Scientist: How does a binder cover a site where oily and aromatic side chains lie among charged ones, burying the first kind without stranding the second? That is the problem on this largely helical surface of a bacterial ankyrin, and the starting design is a 90-residue minibinder.

The target sequence is: MTSSKQDQNEHGIAHFAALKTAIANGEEQTVKELLPTGPMQDIEKDYLIELAKLNNNRTIINLLQNIPSKD

The starting binder is: PNAAELAKLTLRQLREYLSLTIEMIEHFKASIAKFERFVIALGDPGSPDAIYYQQLADIFRTDLKGFRAEKLLVKRAIRRKKASGGDDNN

Predicted structure:
């Protein structure tokens, strides 16, 4: 049972914190590498988009807006 | 940045930085509230999702404390700049 959860490296505190930091620093390539391949909860996505807007980084905003919503 | 780094900025730069810091504080406050309301709405505080989102809220509270501390440093730098760049008298 535990192995399937470990296969989702895209969900976890460390991953979210790394993505948040990359967005705050405007590191576009790092954001691309850290983007989840599956959907993201709206409350996580909204937070990250607002952070990118504070830096006024349209590339990162667009990358985040393209992540599917999980709801 | 520390107090020495802030002292190198102009008054205009410090005011702009203060505005950005205040804006960040408000966004973190709103995000914490959303995450905690989401945890309550899940209705199962022992579930993996509830634990995850509460952990995010706790991390953001720590970040928020940092931003509030930074806000105070910036406000102090502004007062010092006015005092000494008026070099004090304006």
């Amino acid at each position: 049972m535990t192995s399937s959860k470990q296969d989702q490296n895209e969900h976890g505190i460390a991953h979210f914190a790394a993505l948040k930091t990359a967005i705050a620093n405007g590191e576009e390539q790092t954001v691309k590498e850290l983007l989840p391949t599956g959907p993201m909860q709206d409350i996580e996505k909204d937070y990250l988009i607002e952070l990118a807007k504070l830096n006024n980084n349209r590339t990162i905003i667009n990358l985040l807006q393209n992540i599917p919503s999980k709801d | 940045p520390n107090a020495a780094e802030l002292a190198k900025l102009t008054l205009r730069q410090l005011r702009e930085y203060l505005s950005l810091t205040i804006e960040m504080i408000e966004h973190f406050k709103a995000s914490i509230a959303k995450f905690e309301r989401f945890v309550i709405a899940l209705g199962d505080p022992g579930s993996p999702d509830a634990i995850y989102y509460q952990q995010l809220a706790d991390i953001f509270r720590t970040d928020l404390k940092g931003f509030r501390a930074e806000k105070l440093l910036v406000k102090r730098a502004i007062r010092r700049k006015k005092a000494s760049g008026g070099d004090d008298n304006n």

Colleague: Every structure and binding outcome here is computed, and none is measured. Each mutant is made from the current lead and compared with it, beginning with the starting binder.

Scientist: What does Phe38 to Met do, in the binder's second helix?

Colleague: The modelled interaction gets weaker, so Phe38 stays. Neither the starting binder nor this mutant can be placed reliably on the target, so contacts cannot explain the difference.

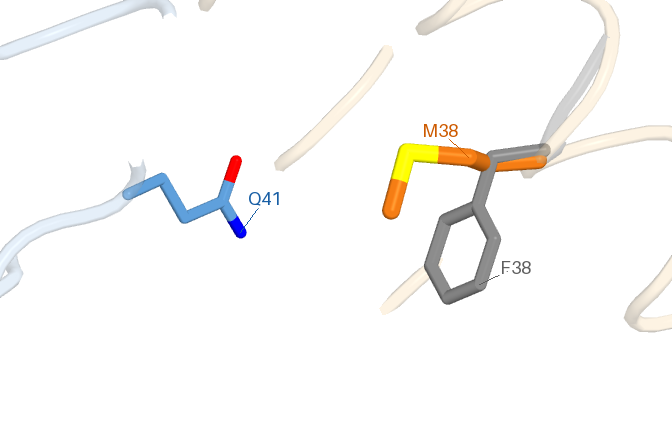
Phe38 to Met near target Gln41, with the old binder laid onto the new pose, the old side chain gray, the new one orange and the target residue blue. In every panel, a dashed line is a polar contact in that particular model; the discussion ignores those that don't recur across predictions.

Scientist: And Ile59 to Leu, in the third helix?

Colleague: The modelled interaction is about the same, and Ile59 stays. Leucine is equal in size but branches farther from the backbone, and with either residue the binder's placement is uncertain.

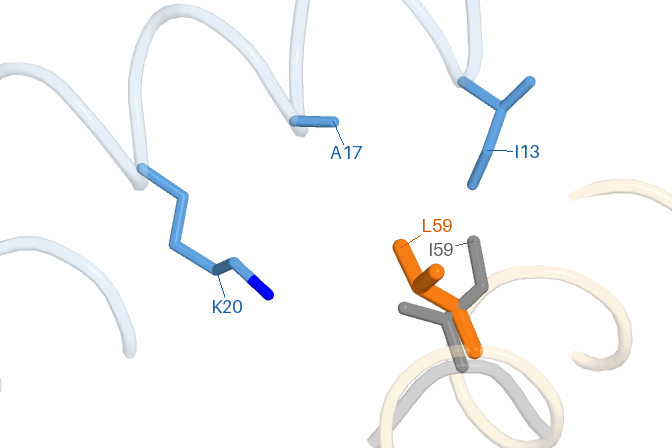
Ile59 to Leu, with target Ile13, Ala17 and Lys20.

Scientist: What about Phe28 to Thr, in the second helix?

Colleague: The modelled interaction gets much stronger, and this mutant becomes the current lead. The binder now has a well-defined placement, with Thr28 against target Tyr47. The phenylalanine ring may have been too bulky to fit beside that tyrosine, though its own contacts are unknown.

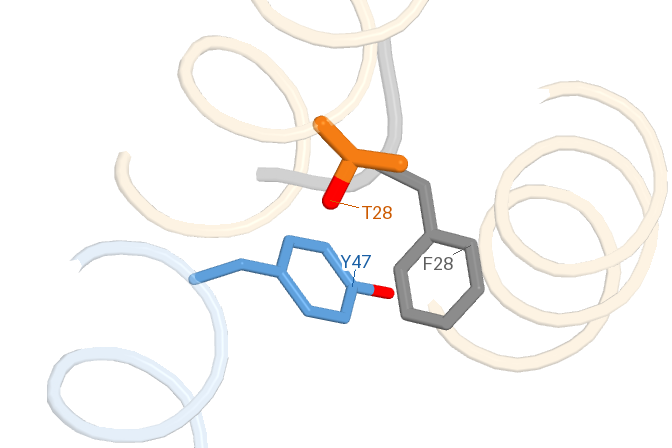
Phe28 to Thr, with target Tyr47.

Scientist: With Thr28 in place, how does Ile59 to Val fare?

Colleague: It weakens the modelled interaction and is dropped. Both residues lie against target Ile13 and Lys20. Valine is one carbon smaller, so it probably fills the space between the same partners less completely.

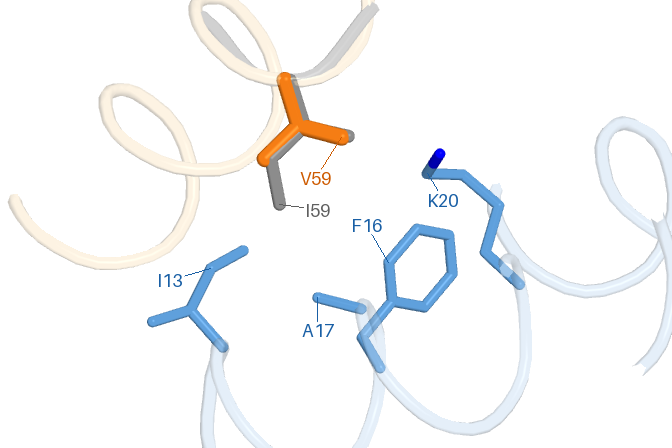
Ile59 to Val, with target Ile13, Phe16, Ala17 and Lys20.

Scientist: What if Phe38 to Met is made in this lead?

Colleague: This time the modelled interaction hardly changes, and Phe38 stays. Its ring rests on target Ile43, whereas methionine only grazes target Gln41, which suggests the ring's contact is dispensable. The same replacement can fare differently in different backgrounds.

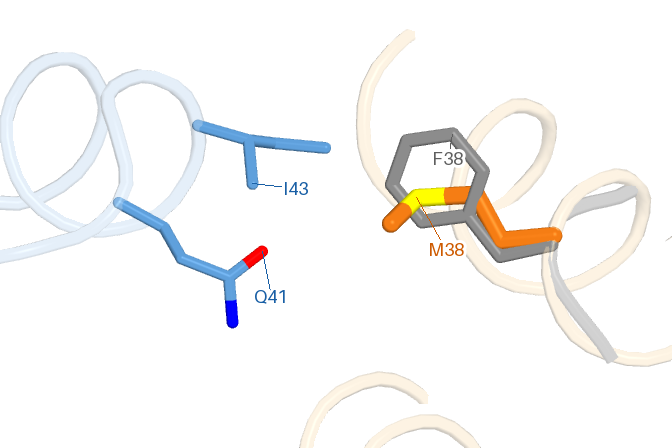
Phe38 to Met, with target Gln41 and Ile43.

Scientist: What happens with Leu56 to Glu, in the third helix?

Colleague: The modelled interaction becomes far weaker, so Leu56 stays. Leucine nestles against target Ile13, Phe16 and Glu44. Glutamate only brushes target His11 and Gly12, and the binder sits differently. A negative charge is probably unwelcome on an oily patch bordered by another glutamate.

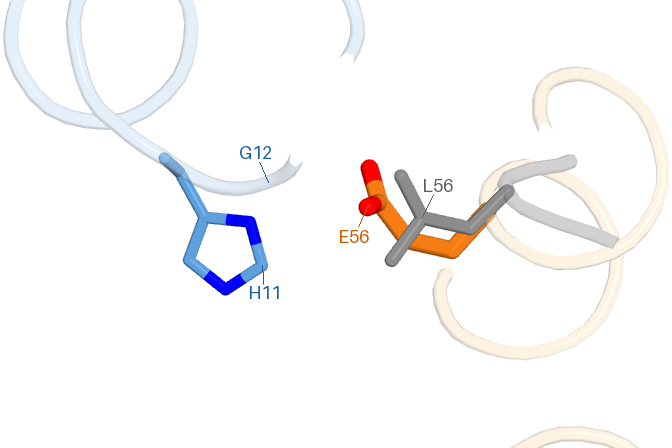
Leu56 to Glu near target His11 and Gly12, with the old binder laid onto the new pose.

Scientist: And Ser31 to Asn, in the second helix?

Colleague: That gives a much weaker modelled interaction, and serine is kept. Both side chains touch target Ile43, but in the mutant, binder Met24 loses target Leu54, binder His27 loses target Tyr47, and binder Phe38 loses target Ile43. The larger amide may wedge the helix away from the surface.

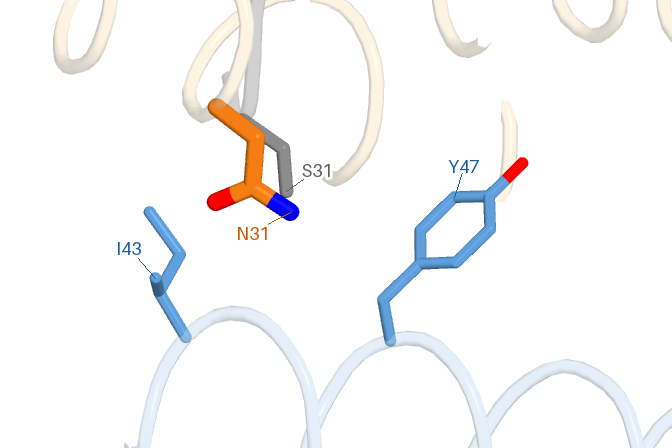
Ser31 to Asn, with target Ile43 and Tyr47.

Scientist: How about Asp63 to Ser, in the third helix?

Colleague: The modelled interaction weakens sharply, so Asp63 remains. Aspartate lies against target Lys20 and Tyr47, forming a salt bridge with the lysine and a hydrogen bond with the tyrosine. With serine, the binder has no dependable placement. Being shorter and uncharged, serine presumably cannot serve both partners.

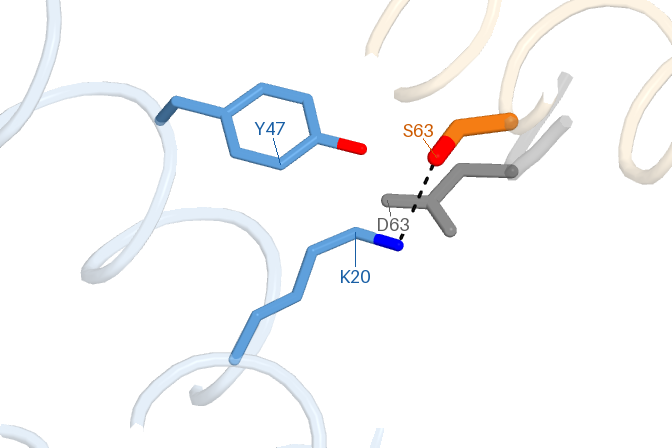
Asp63 to Ser, with target Lys20 and Tyr47.

Scientist: What does Tyr52 to Ile do, earlier in that helix?

Colleague: It makes the modelled interaction far weaker, and Tyr52 stays. Tyrosine covers target Gly12, Ile13 and Glu44 and hydrogen-bonds to that glutamate, while the mutant's position on the target is uncertain. Isoleucine lacks both the flat ring and the hydroxyl, so either loss could be responsible.

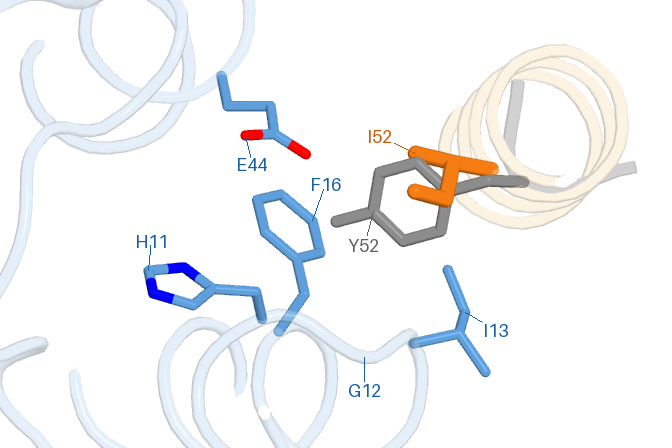
Tyr52 to Ile near target His11, Gly12, Ile13, Phe16 and Glu44, with the mutant laid onto the earlier design's pose.

Scientist: Back in the second helix, what about Met24 to Leu?

Colleague: The modelled interaction gets weaker, and methionine is retained. It reaches target Tyr47, Glu50, Leu51 and Leu54, whereas leucine keeps only Glu50 and Leu51. Binder Phe67 also loses target Leu54. A long, flexible chain seems to follow this surface better than a branched one.

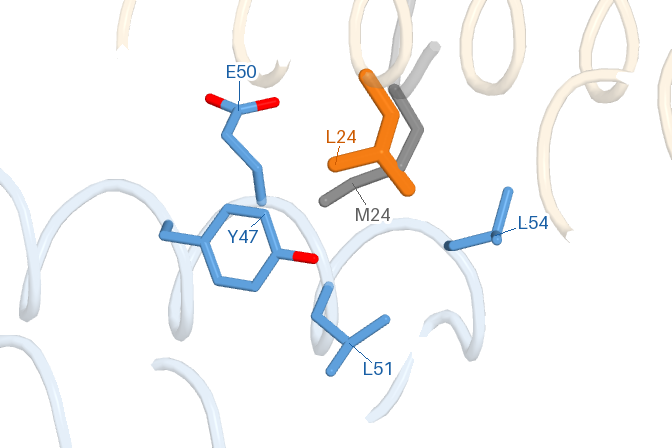
Met24 to Leu, with target Tyr47, Glu50, Leu51 and Leu54.

Scientist: And Leu20 to Trp, one turn earlier?

Colleague: A far weaker modelled interaction results, so Leu20 stays. Leucine only skims target Lys53 and Leu54. Tryptophan presses on Leu54, but binder Met24 and Phe67 lose that residue, and binder Phe38 loses target Ile43. The big ring appears to make its contact at its neighbours' expense.

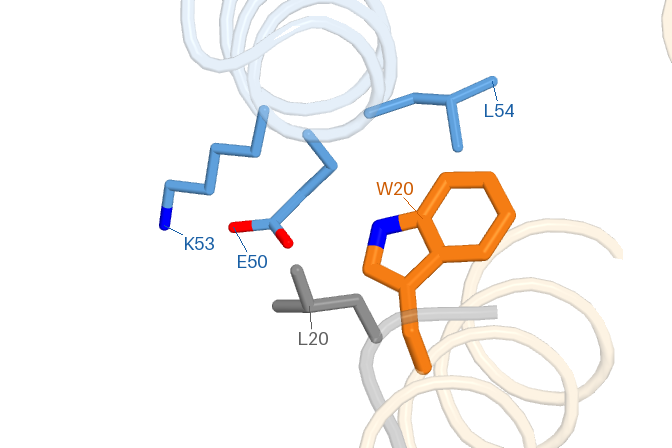
Leu20 to Trp, with target Glu50, Lys53 and Leu54.

Scientist: What about Thr21 to Trp, next door?

Colleague: The modelled interaction weakens, and Thr21 is kept. A glancing contact with target Leu54 becomes a fuller one, but binder Tyr17, Met24 and Phe38 lose target Leu54, Leu51 and Ile43, respectively. Again, added bulk probably disturbs the surrounding fit.

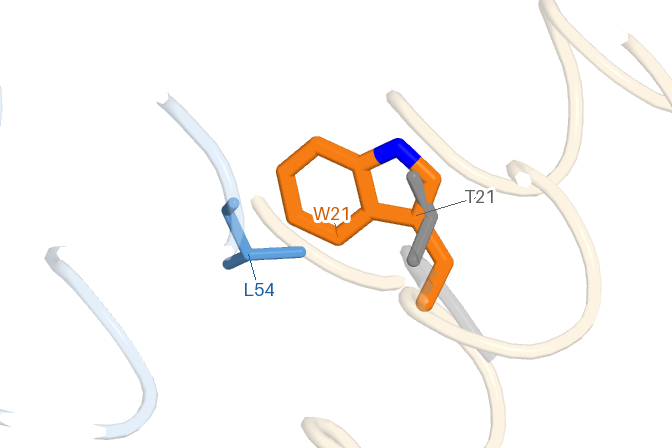
Thr21 to Trp, with target Leu54.

Scientist: How does Pro48 to Val fare, near the start of the third helix?

Colleague: It leaves the modelled interaction about level and is not carried forward. Neither residue touches the target consistently, which may explain the indifference. Binder Tyr53 loses target Gln41 at no evident cost.

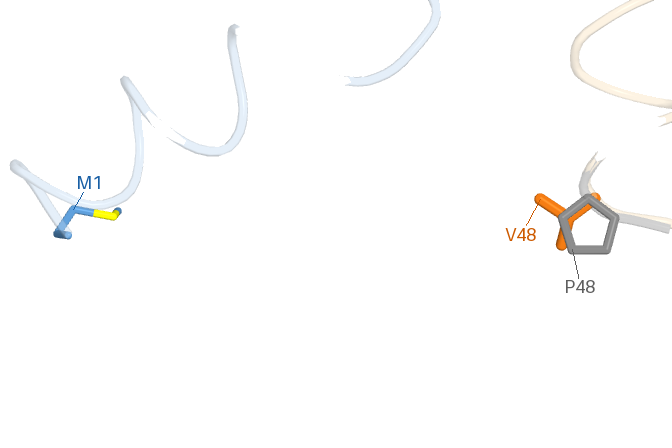
Pro48 to Val, with target Met1.

Scientist: What does Met24 to Val do?

Colleague: The modelled interaction is weaker, so Met24 stays. Valine keeps target Glu50 and Leu54 but misses Tyr47 and Leu51. Elsewhere, binder Glu23 gains target Glu50 and binder Phe67 gains target Tyr47, while binder Phe38 and Tyr53 lose target Ile43 and Gln41, respectively. Both leucine and valine at position 24 miss Tyr47, suggesting that methionine's reach matters.

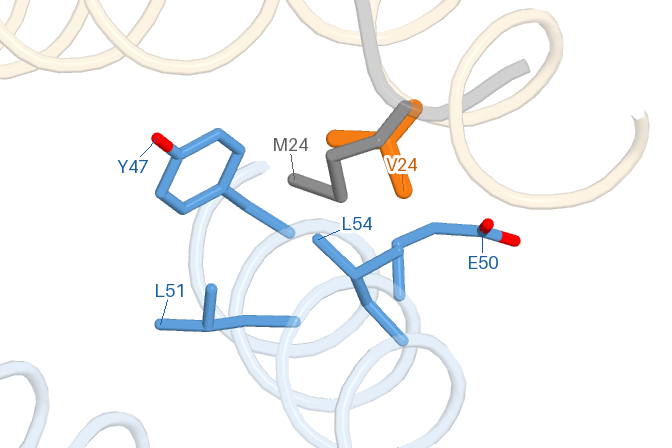
Met24 to Val, with target Tyr47, Glu50, Leu51 and Leu54.

Scientist: And Phe35 to Leu, in the second helix?

Colleague: The modelled interaction gets stronger, and this mutant, carrying Thr28 and Leu35, becomes the current lead. Both side chains rest on target Ile43, and binder Leu56 loses its contact with target Glu44. The smaller leucine may fit more comfortably, but the contacts do not really explain the gain.

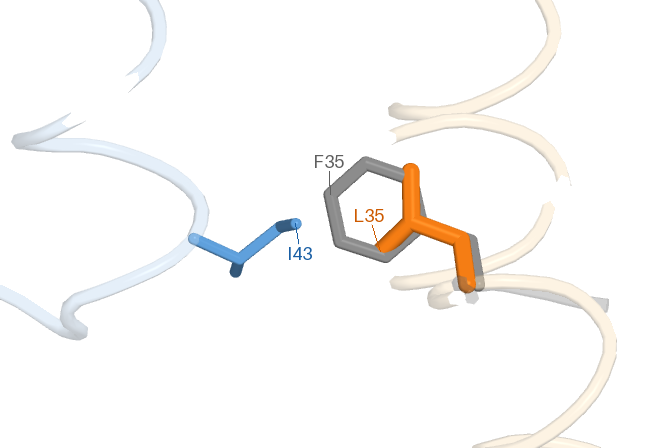
Phe35 to Leu, with target Ile43.

Scientist: From that lead, what about His27 to Asn, in the same helix?

Colleague: There is little change in the modelled interaction, and His27 stays. Histidine lies across target Asp46, Tyr47 and Glu50. Asparagine keeps only Glu50 but hydrogen-bonds to it, and binder Ser31 picks up target Ile43. These gains may offset the lost packing.

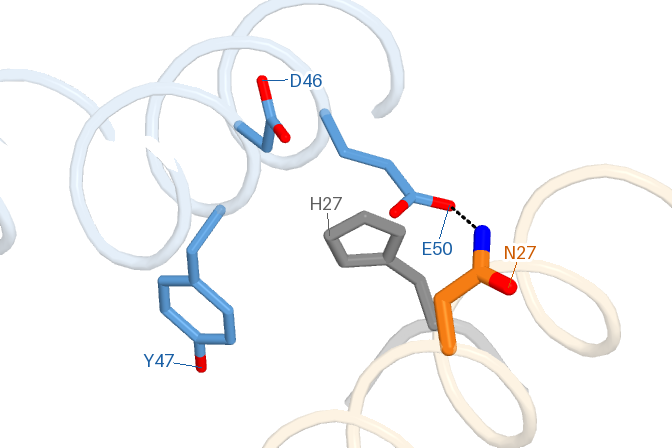
His27 to Asn, with target Asp46, Tyr47 and Glu50.

Scientist: What happens with Phe60 to Tyr, in the third helix?

Colleague: The modelled interaction holds about steady, so Phe60 remains. Either ring sits against target Phe16 and Tyr47, and tyrosine adds a hydrogen bond to the backbone of target Ile43. That bond may only repay the cost of taking the hydroxyl out of water.

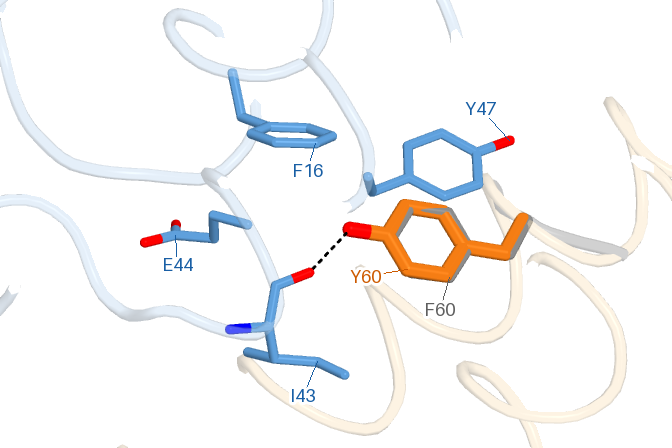
Phe60 to Tyr, with target Phe16, Ile43, Glu44 and Tyr47.

Scientist: And Tyr53 to Ser, in the same helix?

Colleague: The modelled interaction is essentially unchanged, and Tyr53 stays. Tyrosine touches and hydrogen-bonds to target Gln41, while serine makes no lasting contact. Binder Ser31 gains target Ile43 as binder Phe38 loses it, and binder Leu56 regains target Glu44. The Gln41 contact looks optional, or at least easily compensated.

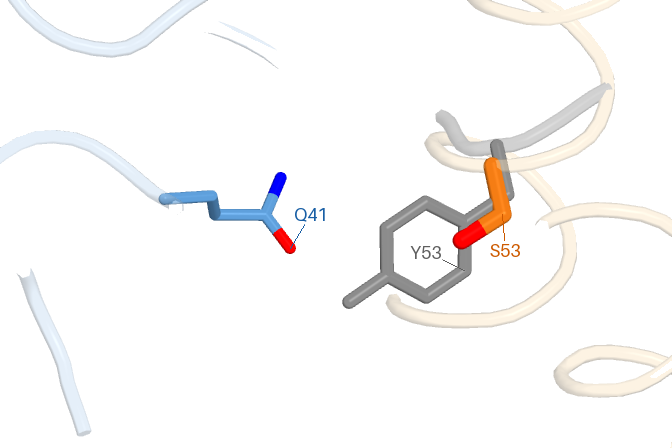
Tyr53 to Ser, with target Gln41.

Scientist: Which design ranks best overall?

Colleague: It is the one with Phe28 to Thr and Phe35 to Leu. Its modelled interaction is far stronger than the starting binder's, and its interface is predicted with confidence.

Its sequence is: PNAAELAKLTLRQLREYLSLTIEMIEHTKASIAKLERFVIALGDPGSPDAIYYQQLADIFRTDLKGFRAEKLLVKRAIRRKKASGGDDNN

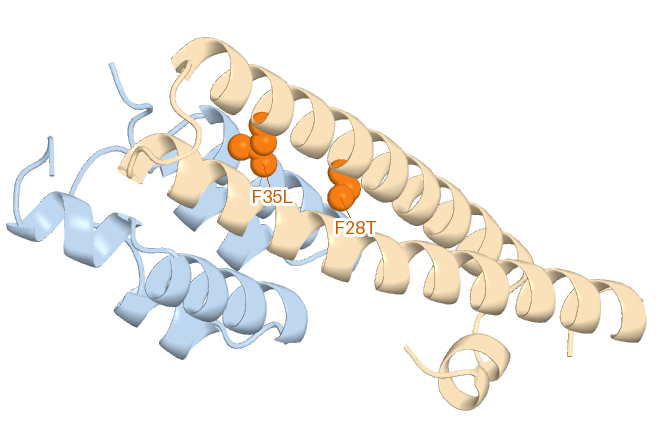
The whole final complex, with the target pale blue, the binder pale orange and the side chains that differ from the start as orange spheres.

Scientist: So what does this target want from a binder?

Colleague: The predictions favor two helices that cover its hydrophobic surface and give nearby charges a partner. On the binder's third helix, that means a hydrogen-bonding aromatic at 52 for target Glu44, leucine at 56 and isoleucine at 59 over target Ile13 and Phe16, and aspartate at 63 for target Lys20 and Tyr47. Either phenylalanine or tyrosine serves at 60.

On the second helix, they favor a long, flexible methionine at 24, spanning target Tyr47 to Leu54, small side chains at 28 and 31, and leucine over phenylalanine at 35 against target Ile43. Binder positions 27, 38, 48 and 53 tolerate the replacements tried once Thr28 is present.

The predictions argue against bulk at binder positions 28 and 31, tryptophan at 20 or 21, a negative charge at 56, shorter side chains at 24 or 59, and giving up Tyr52 or Asp63.